A nanobody against a bacterial DUF4440 protein

The target was a bacterial protein containing a DUF4440 domain.

Target sequence: MSARDFINAYETALGTQNWASVAPLISEQAIVIFSNGALHAGKDAVRTAYERNFQAIQNETYQISNVRWLSETADSASYVFEFHWSGFIEGQPASGSGRGTTVLAREGNHWRLVGEHLGPKT

Its site combined a helical stretch around Tyr50, Arg52 and Asn53, strands carrying Phe34, Tyr62, Phe83, Trp85, Ile89 and Leu118, and polar loop residues including Ser35, Asn36 and Glu60. The binder was a 118-residue nanobody, numbered here sequentially rather than by an antibody scheme.

Starting sequence: EVQLVESGGGLVQPGGSLTLSCAASGFSIIFFTMAWYRQAPGKKRELVAGIDIDGRTNYMDSVKGRFTISRDNAKNSVYLQMNSLRAEDTAVYYCAAELEFYPGFRYWGQGTLVTVSS

A model of the two together, with the target as the first chain:
């Protein structure tokens, strides 16, 4: 799997709303930052945040687009992207979009997310 | 229909106190970070206080020690206790519900006006 193949794998894994599908793509040392200063350091904290999201939004779809690679080496990569999500919150339609930055590292033969920061488009 | 409805605003003298309430309907706040923002005329909307789903709070520096945010998940409500009010606290106060994972997604209230004036 190349660094560029990670995006489709990650998008697919998130679409399952199942941590077992997402976990192989996440580094043990991952840090994910949301707006309002929420920082989740380490795979266990990241798991908790992702599982809360899976519980909050039913039938979520998540799409990544407009990817711009900032760096791509043999063992490190980073990119900026736009995202769109949709789903249901307690039976009511909900959707949104934003921008993010993701950092990947090669760990053995696998590319894994080591950092991600999501934010608004504007 | 999703709604956040603020109440408790009004006119108060400097040094006074107010309690703002925010009642949510059409969704449960248990999966949301809840926050109070304010906007004074001609100024940007600014974060005043937040309380995450684990109950951890944060405050802007100018209100720390004077304001207290709280949530009651059973009543689907959020509160802002405002003490030692100052003229610079005059603003429209907005309740917001923010998804943790998607920081751009918010439900907003319509706002309640707080005026601190002698």

All structures and binding outcomes here came from computation, not from experiment.

For the Phe101Met mutant, binding was expected to be stronger than the starting design's. In the binder's CDR3 loop, methionine kept the ring's packing against target Phe34, Tyr50, Asn53 and Leu118, while the backbone at positions 100 and 101 gained hydrogen bonds to target Ser35. New hydrogen bonds also joined binder Thr33 to target Asn36 and the binder's Pro103 backbone to target Trp85. The flexible side chain probably let the loop settle closer, and the change was kept.

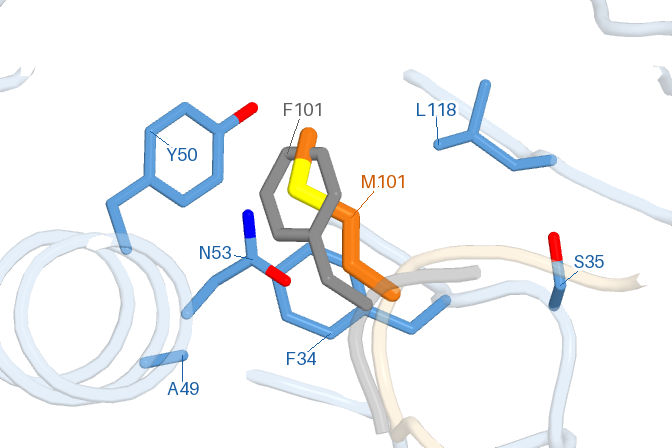
Phe101Met, with the old side chain gray, the new one orange, and target residues including Phe34, Ser35 and Tyr50 blue. Throughout, dashed lines are the polar contacts of just the one model drawn; a bond that most other predictions lack is treated as absent in the text.

Binding of Glu100His+Tyr102Met was predicted to be far weaker than that of the best design so far. Glu100 had hydrogen-bonded to target His40, and Tyr102 had sat among target Ile57, Tyr62, Phe83 and Trp85 with a hydrogen bond to Glu60. The mutant could not be placed reliably, and neither change could be blamed alone.

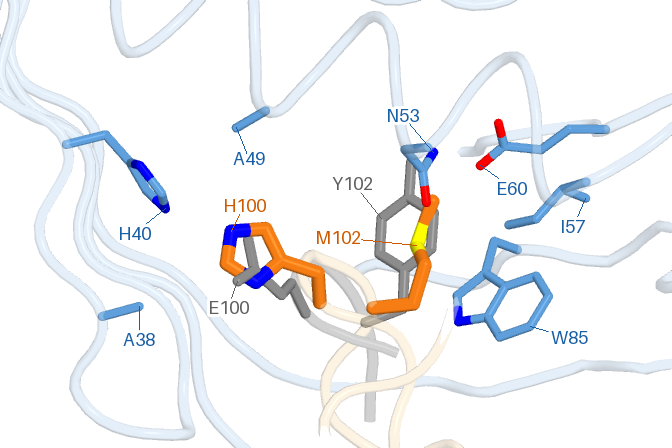
Glu100His+Tyr102Met beside target His40, Glu60 and Trp85.

Tyr102Gln, modelled against the target, showed a large loss in affinity and gave no trustworthy complex. Glutamine can form hydrogen bonds, but its polar amide was probably a poor match for this largely hydrophobic pocket.

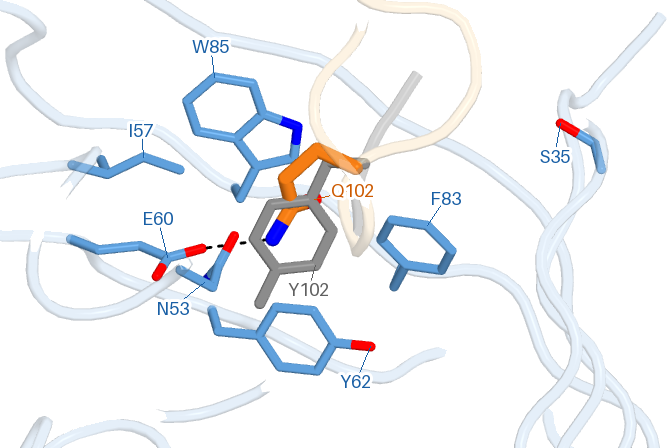
Tyr102Gln among target Glu60, Tyr62, Phe83 and Trp85.

With Gly26Asn+Ile53Ala built in, the nanobody was predicted to be a tighter partner. Position 26 in CDR1 only grazed target Glu90 before and after, and Ala53 in CDR2 still rested on target Arg52. Binder Phe31 gained contact with that arginine, and binder Phe32 with target Ala56. Less bulk at 53 may have let CDR1 approach, although the changes were not separated. Both were carried forward.

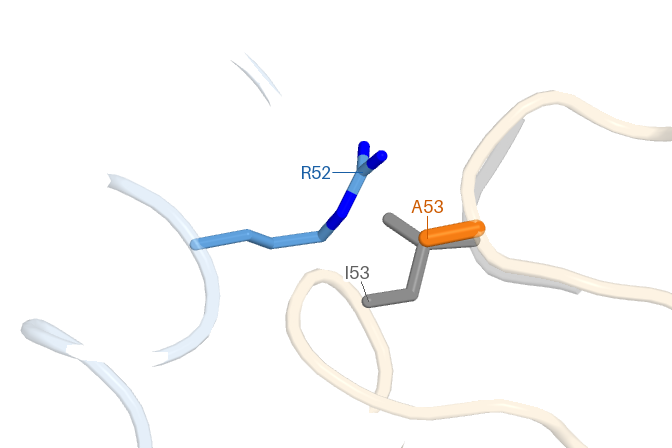
Ile53Ala beside target Arg52.

For Asp54Trp+Met101Leu, expected binding was far weaker than that of the best design so far. Tryptophan in CDR2 lay against target His40, Ala49 and Arg52 but gave up the aspartate's salt bridge to Arg52. Leucine kept the bonds to target Ser35 but no longer reached Tyr50, and binder Phe32 lost its packing. Either change could have been costly.

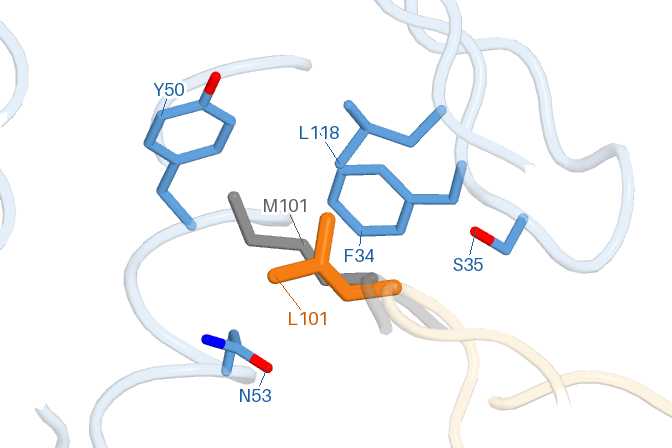
Met101Leu among target Phe34, Ser35, Tyr50 and Leu118.

When Asp54Ile+Glu100Leu was assessed, its computed binding was far weaker, and no dependable arrangement emerged. Hydrocarbon side chains could supply neither the salt bridge to target Arg52 nor the hydrogen bond to His40, which suggested that at least one of these acids mattered.

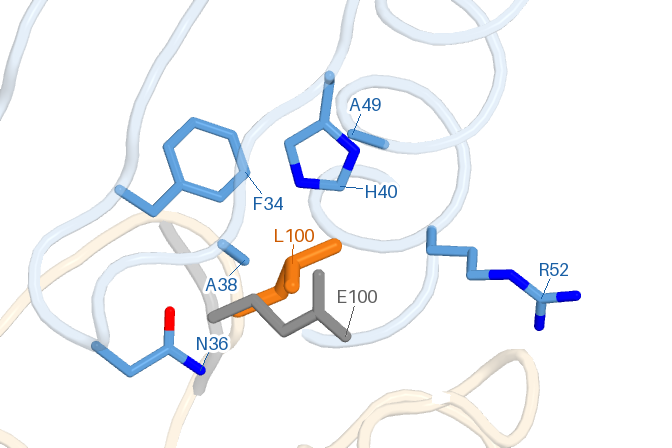
Glu100Leu near target Phe34, Asn36, His40 and Arg52.

Tyr102Val brought a large predicted loss in affinity and left the binding geometry uncertain. Valine is hydrophobic, but it was probably too short to span the pocket from target Ile57 to Phe83.

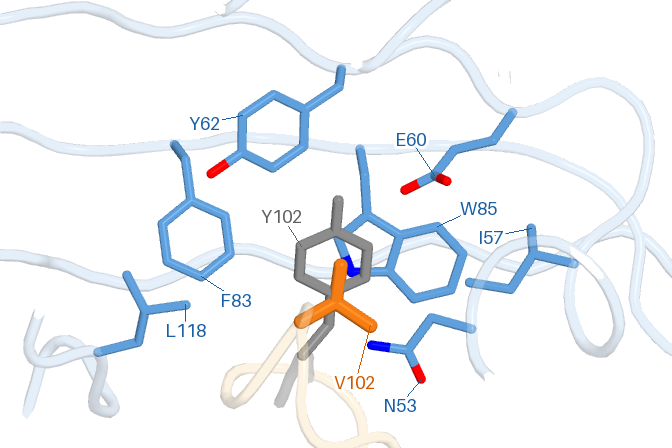
Tyr102Val among target Ile57, Tyr62, Phe83 and Trp85.

Introducing Met101Phe+Tyr102Pro made the nanobody a far looser partner in the prediction. Proline retained only target Tyr62 and Trp85 from the tyrosine's contacts, and binder positions 100 and 101 lost their backbone bonds to target Ser35. Those bonds had also been absent with phenylalanine in the starting design, though proline's rigidity may have contributed.

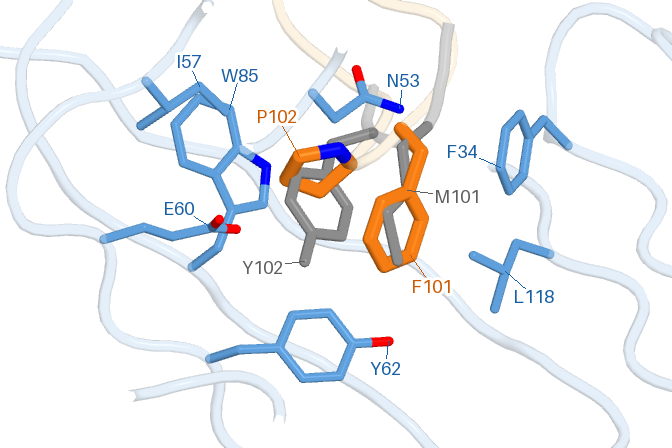
Met101Phe+Tyr102Pro near target Phe34, Asn53, Tyr62 and Trp85.

For Tyr102Leu+Tyr107Phe, binding was expected to be on par with the best design so far. Leucine lost target Ile57 and the Glu60 hydrogen bond but still touched Tyr62, Phe83 and Trp85. Further along CDR3, Phe107 settled on target Ile89, and binder Phe105 reached target Ala94. Contact with the aromatic walls may have sufficed, or the added packing may have offset a loss. The pair was not kept.

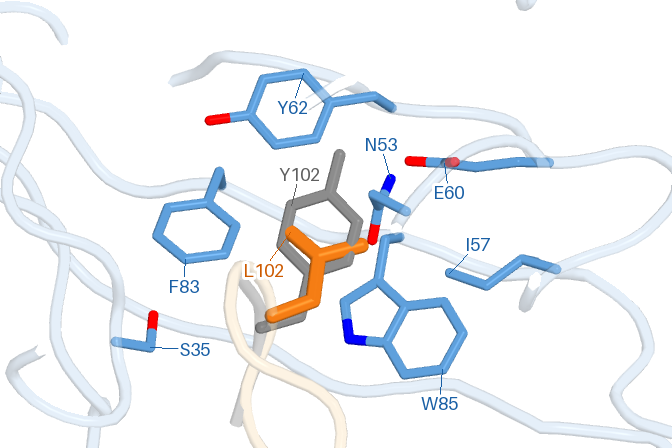
Tyr102Leu among target Glu60, Tyr62, Phe83 and Trp85.

The modelled binding of Ser28Gly was about level with that of the best design so far. This CDR1 position lay at the rim, scarcely meeting target Glu90 with either residue, and serine stayed.

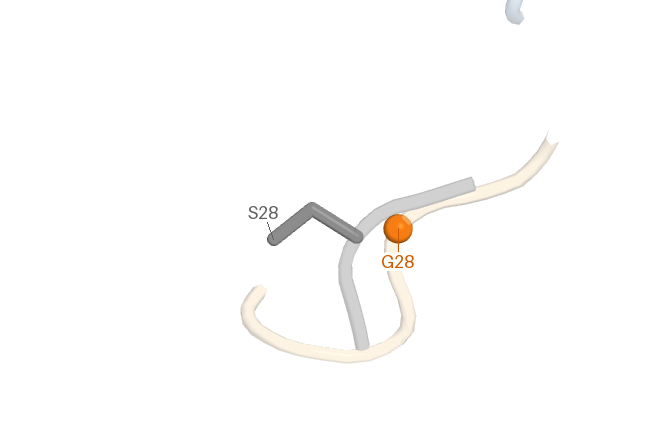
Ser28Gly, with no target residue near enough to draw.

Asn26Arg showed essentially no change in predicted affinity. Despite its opposite charge, arginine merely brushed target Glu90, as asparagine had, and it was not adopted.

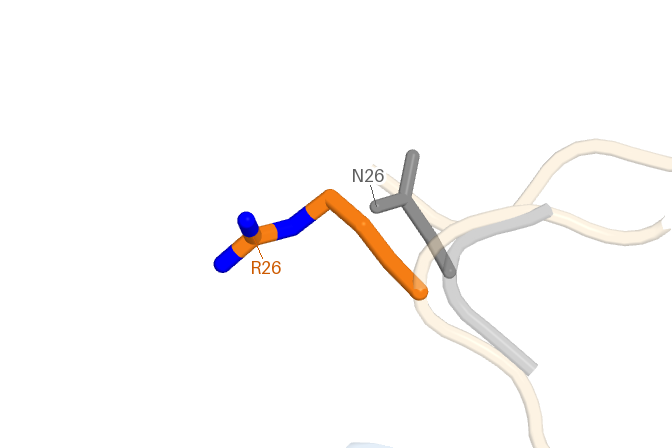
Asn26Arg, with no target residue within drawing range.

With Thr33Ala+Tyr107Arg added, the nanobody was expected to be a tighter partner. Alanine in CDR1 gave up the threonine's hydrogen bond to target Asn36, while binder Glu100 gained one to the same residue. Tyr107 had only skimmed target Ile89 and Glu90, and arginine made no lasting contact. Asn36 may have found a better partner in Glu100, but the contacts did not clearly explain the gain. Both changes were carried forward.

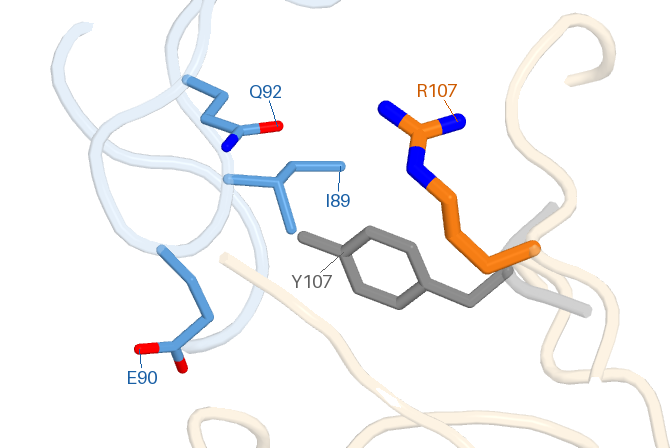
Tyr107Arg near target Ile89, Glu90 and Gln92.

For Glu100Leu+Phe105Tyr, predicted binding was weaker than that of the new best design. Leucine preserved the backbone bonds to target Ser35 and Asn36. It lacked the glutamate's packing on Phe34, its side-chain bond to Asn36 and the salt bridge it by then made with Arg52. Tyr105 in CDR3 kept target Trp85 and Ile89 and added Ala94, so the missing acid seemed the likelier cause, though it was not tested alone.

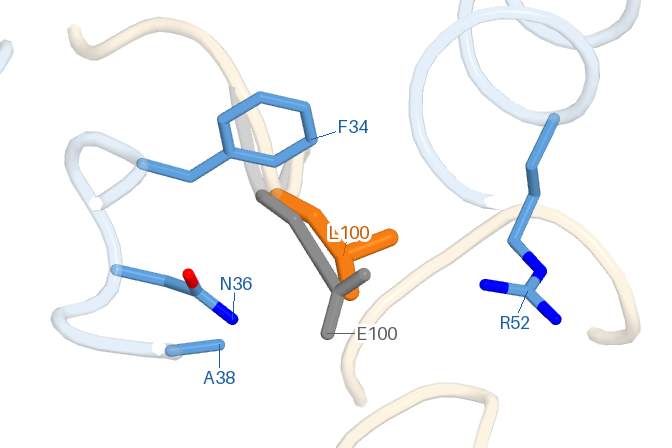
Glu100Leu beside target Phe34, Asn36, Ala38 and Arg52.

Assessed alone, Phe105Gln was computed to bind more weakly than the best design so far. Glutamine stayed against target Trp85 and hydrogen-bonded to the backbone of Ser95, but lost Ile89. Binder Met101, Tyr102 and Pro103 also lost contacts, suggesting that the ring had helped seat the whole loop.

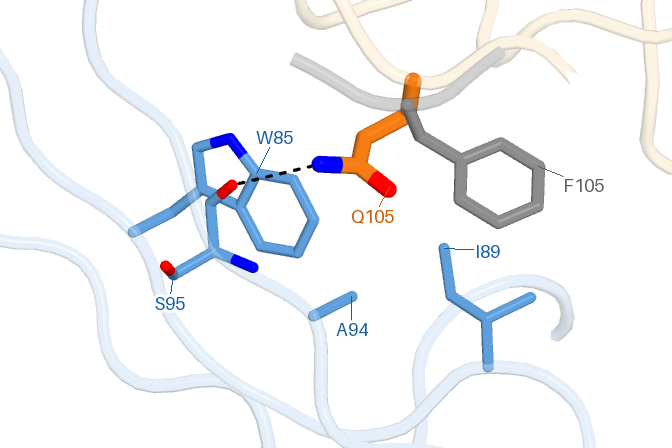
Phe105Gln near target Trp85, Ile89, Ala94 and Ser95.

Tyr102Ile gave a large loss in modelled affinity. Isoleucine held on to target Phe83 and Trp85 but lost Ile57, Glu60, Tyr62 and Leu118. Like valine, it branches next to the backbone, which may have kept it from reaching Tyr62 as leucine had, although leucine was tried in a different background.

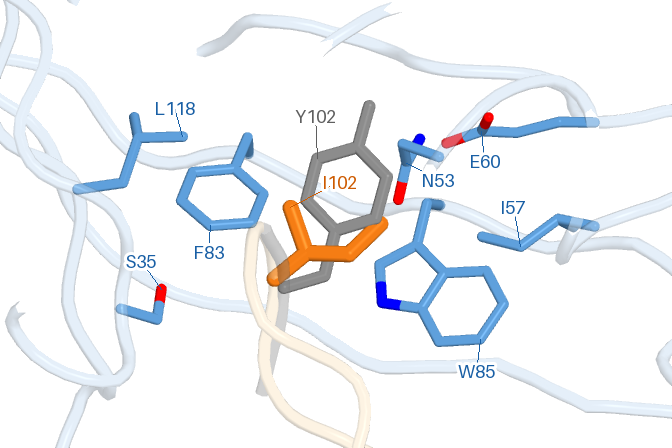
Tyr102Ile among target Ile57, Glu60, Phe83 and Trp85.

Carrying Met101Phe+Tyr102Ser, the nanobody was predicted to be a far looser partner. Phenylalanine added target Leu14 to its packing but again lacked the bonds to Ser35. Ser102 hydrogen-bonded to target Asn53, Glu60 and, through its backbone, Trp85, yet packed only against Trp85. These polar contacts apparently could not make up for an emptier pocket and the lost backbone pairing.

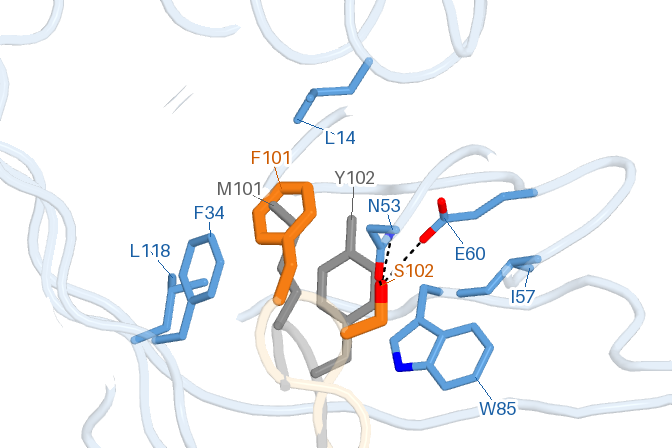
Met101Phe+Tyr102Ser near target Leu14, Phe34, Asn53, Glu60 and Trp85.

The best design overall was Gly26Asn+Thr33Ala+Ile53Ala+Phe101Met+Tyr107Arg. It was predicted to bind far better than the start, and its interface was modelled with confidence.

Final sequence: EVQLVESGGGLVQPGGSLTLSCAASNFSIIFFAMAWYRQAPGKKRELVAGIDADGRTNYMDSVKGRFTISRDNAKNSVYLQMNSLRAEDTAVYYCAAELEMYPGFRRWGQGTLVTVSS

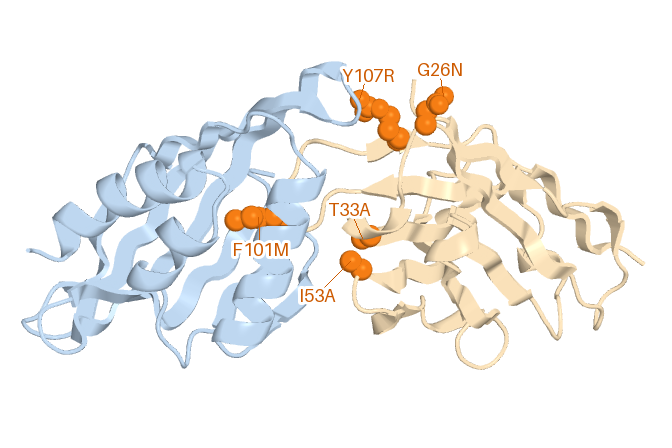
The final complex, with the target pale blue, the binder pale orange and the side chains that differ from the start as orange spheres.

The predictions favored an interface carried by CDR3. At binder position 100 they favored glutamate, within reach of target Asn36 and Arg52. At 101 they favored flexible, hydrophobic methionine, which packed between target Phe34 and Tyr50 while the backbone paired with Ser35. Position 102 called for a side chain able to meet target Tyr62, Phe83 and Trp85 together: tyrosine did so, and leucine was tolerated alongside Tyr107Phe. At 105, phenylalanine suited the surface of target Trp85 and Ile89 better than glutamine did.

Around this core, binder Asp54 paired with target Arg52, while binder Phe31, Phe32, Leu99 and Pro103 supplied packing but were never varied. Alanines at 33 and 53 were favored, each only as part of a pair, and single changes at rim positions 26 and 28 made little difference. The predictions argued against phenylalanine at 101 and against small, strongly polar or beta-branched residues at 102. Every mutant that removed the acid at 54 or 100 also fared worse, though always with a second change present.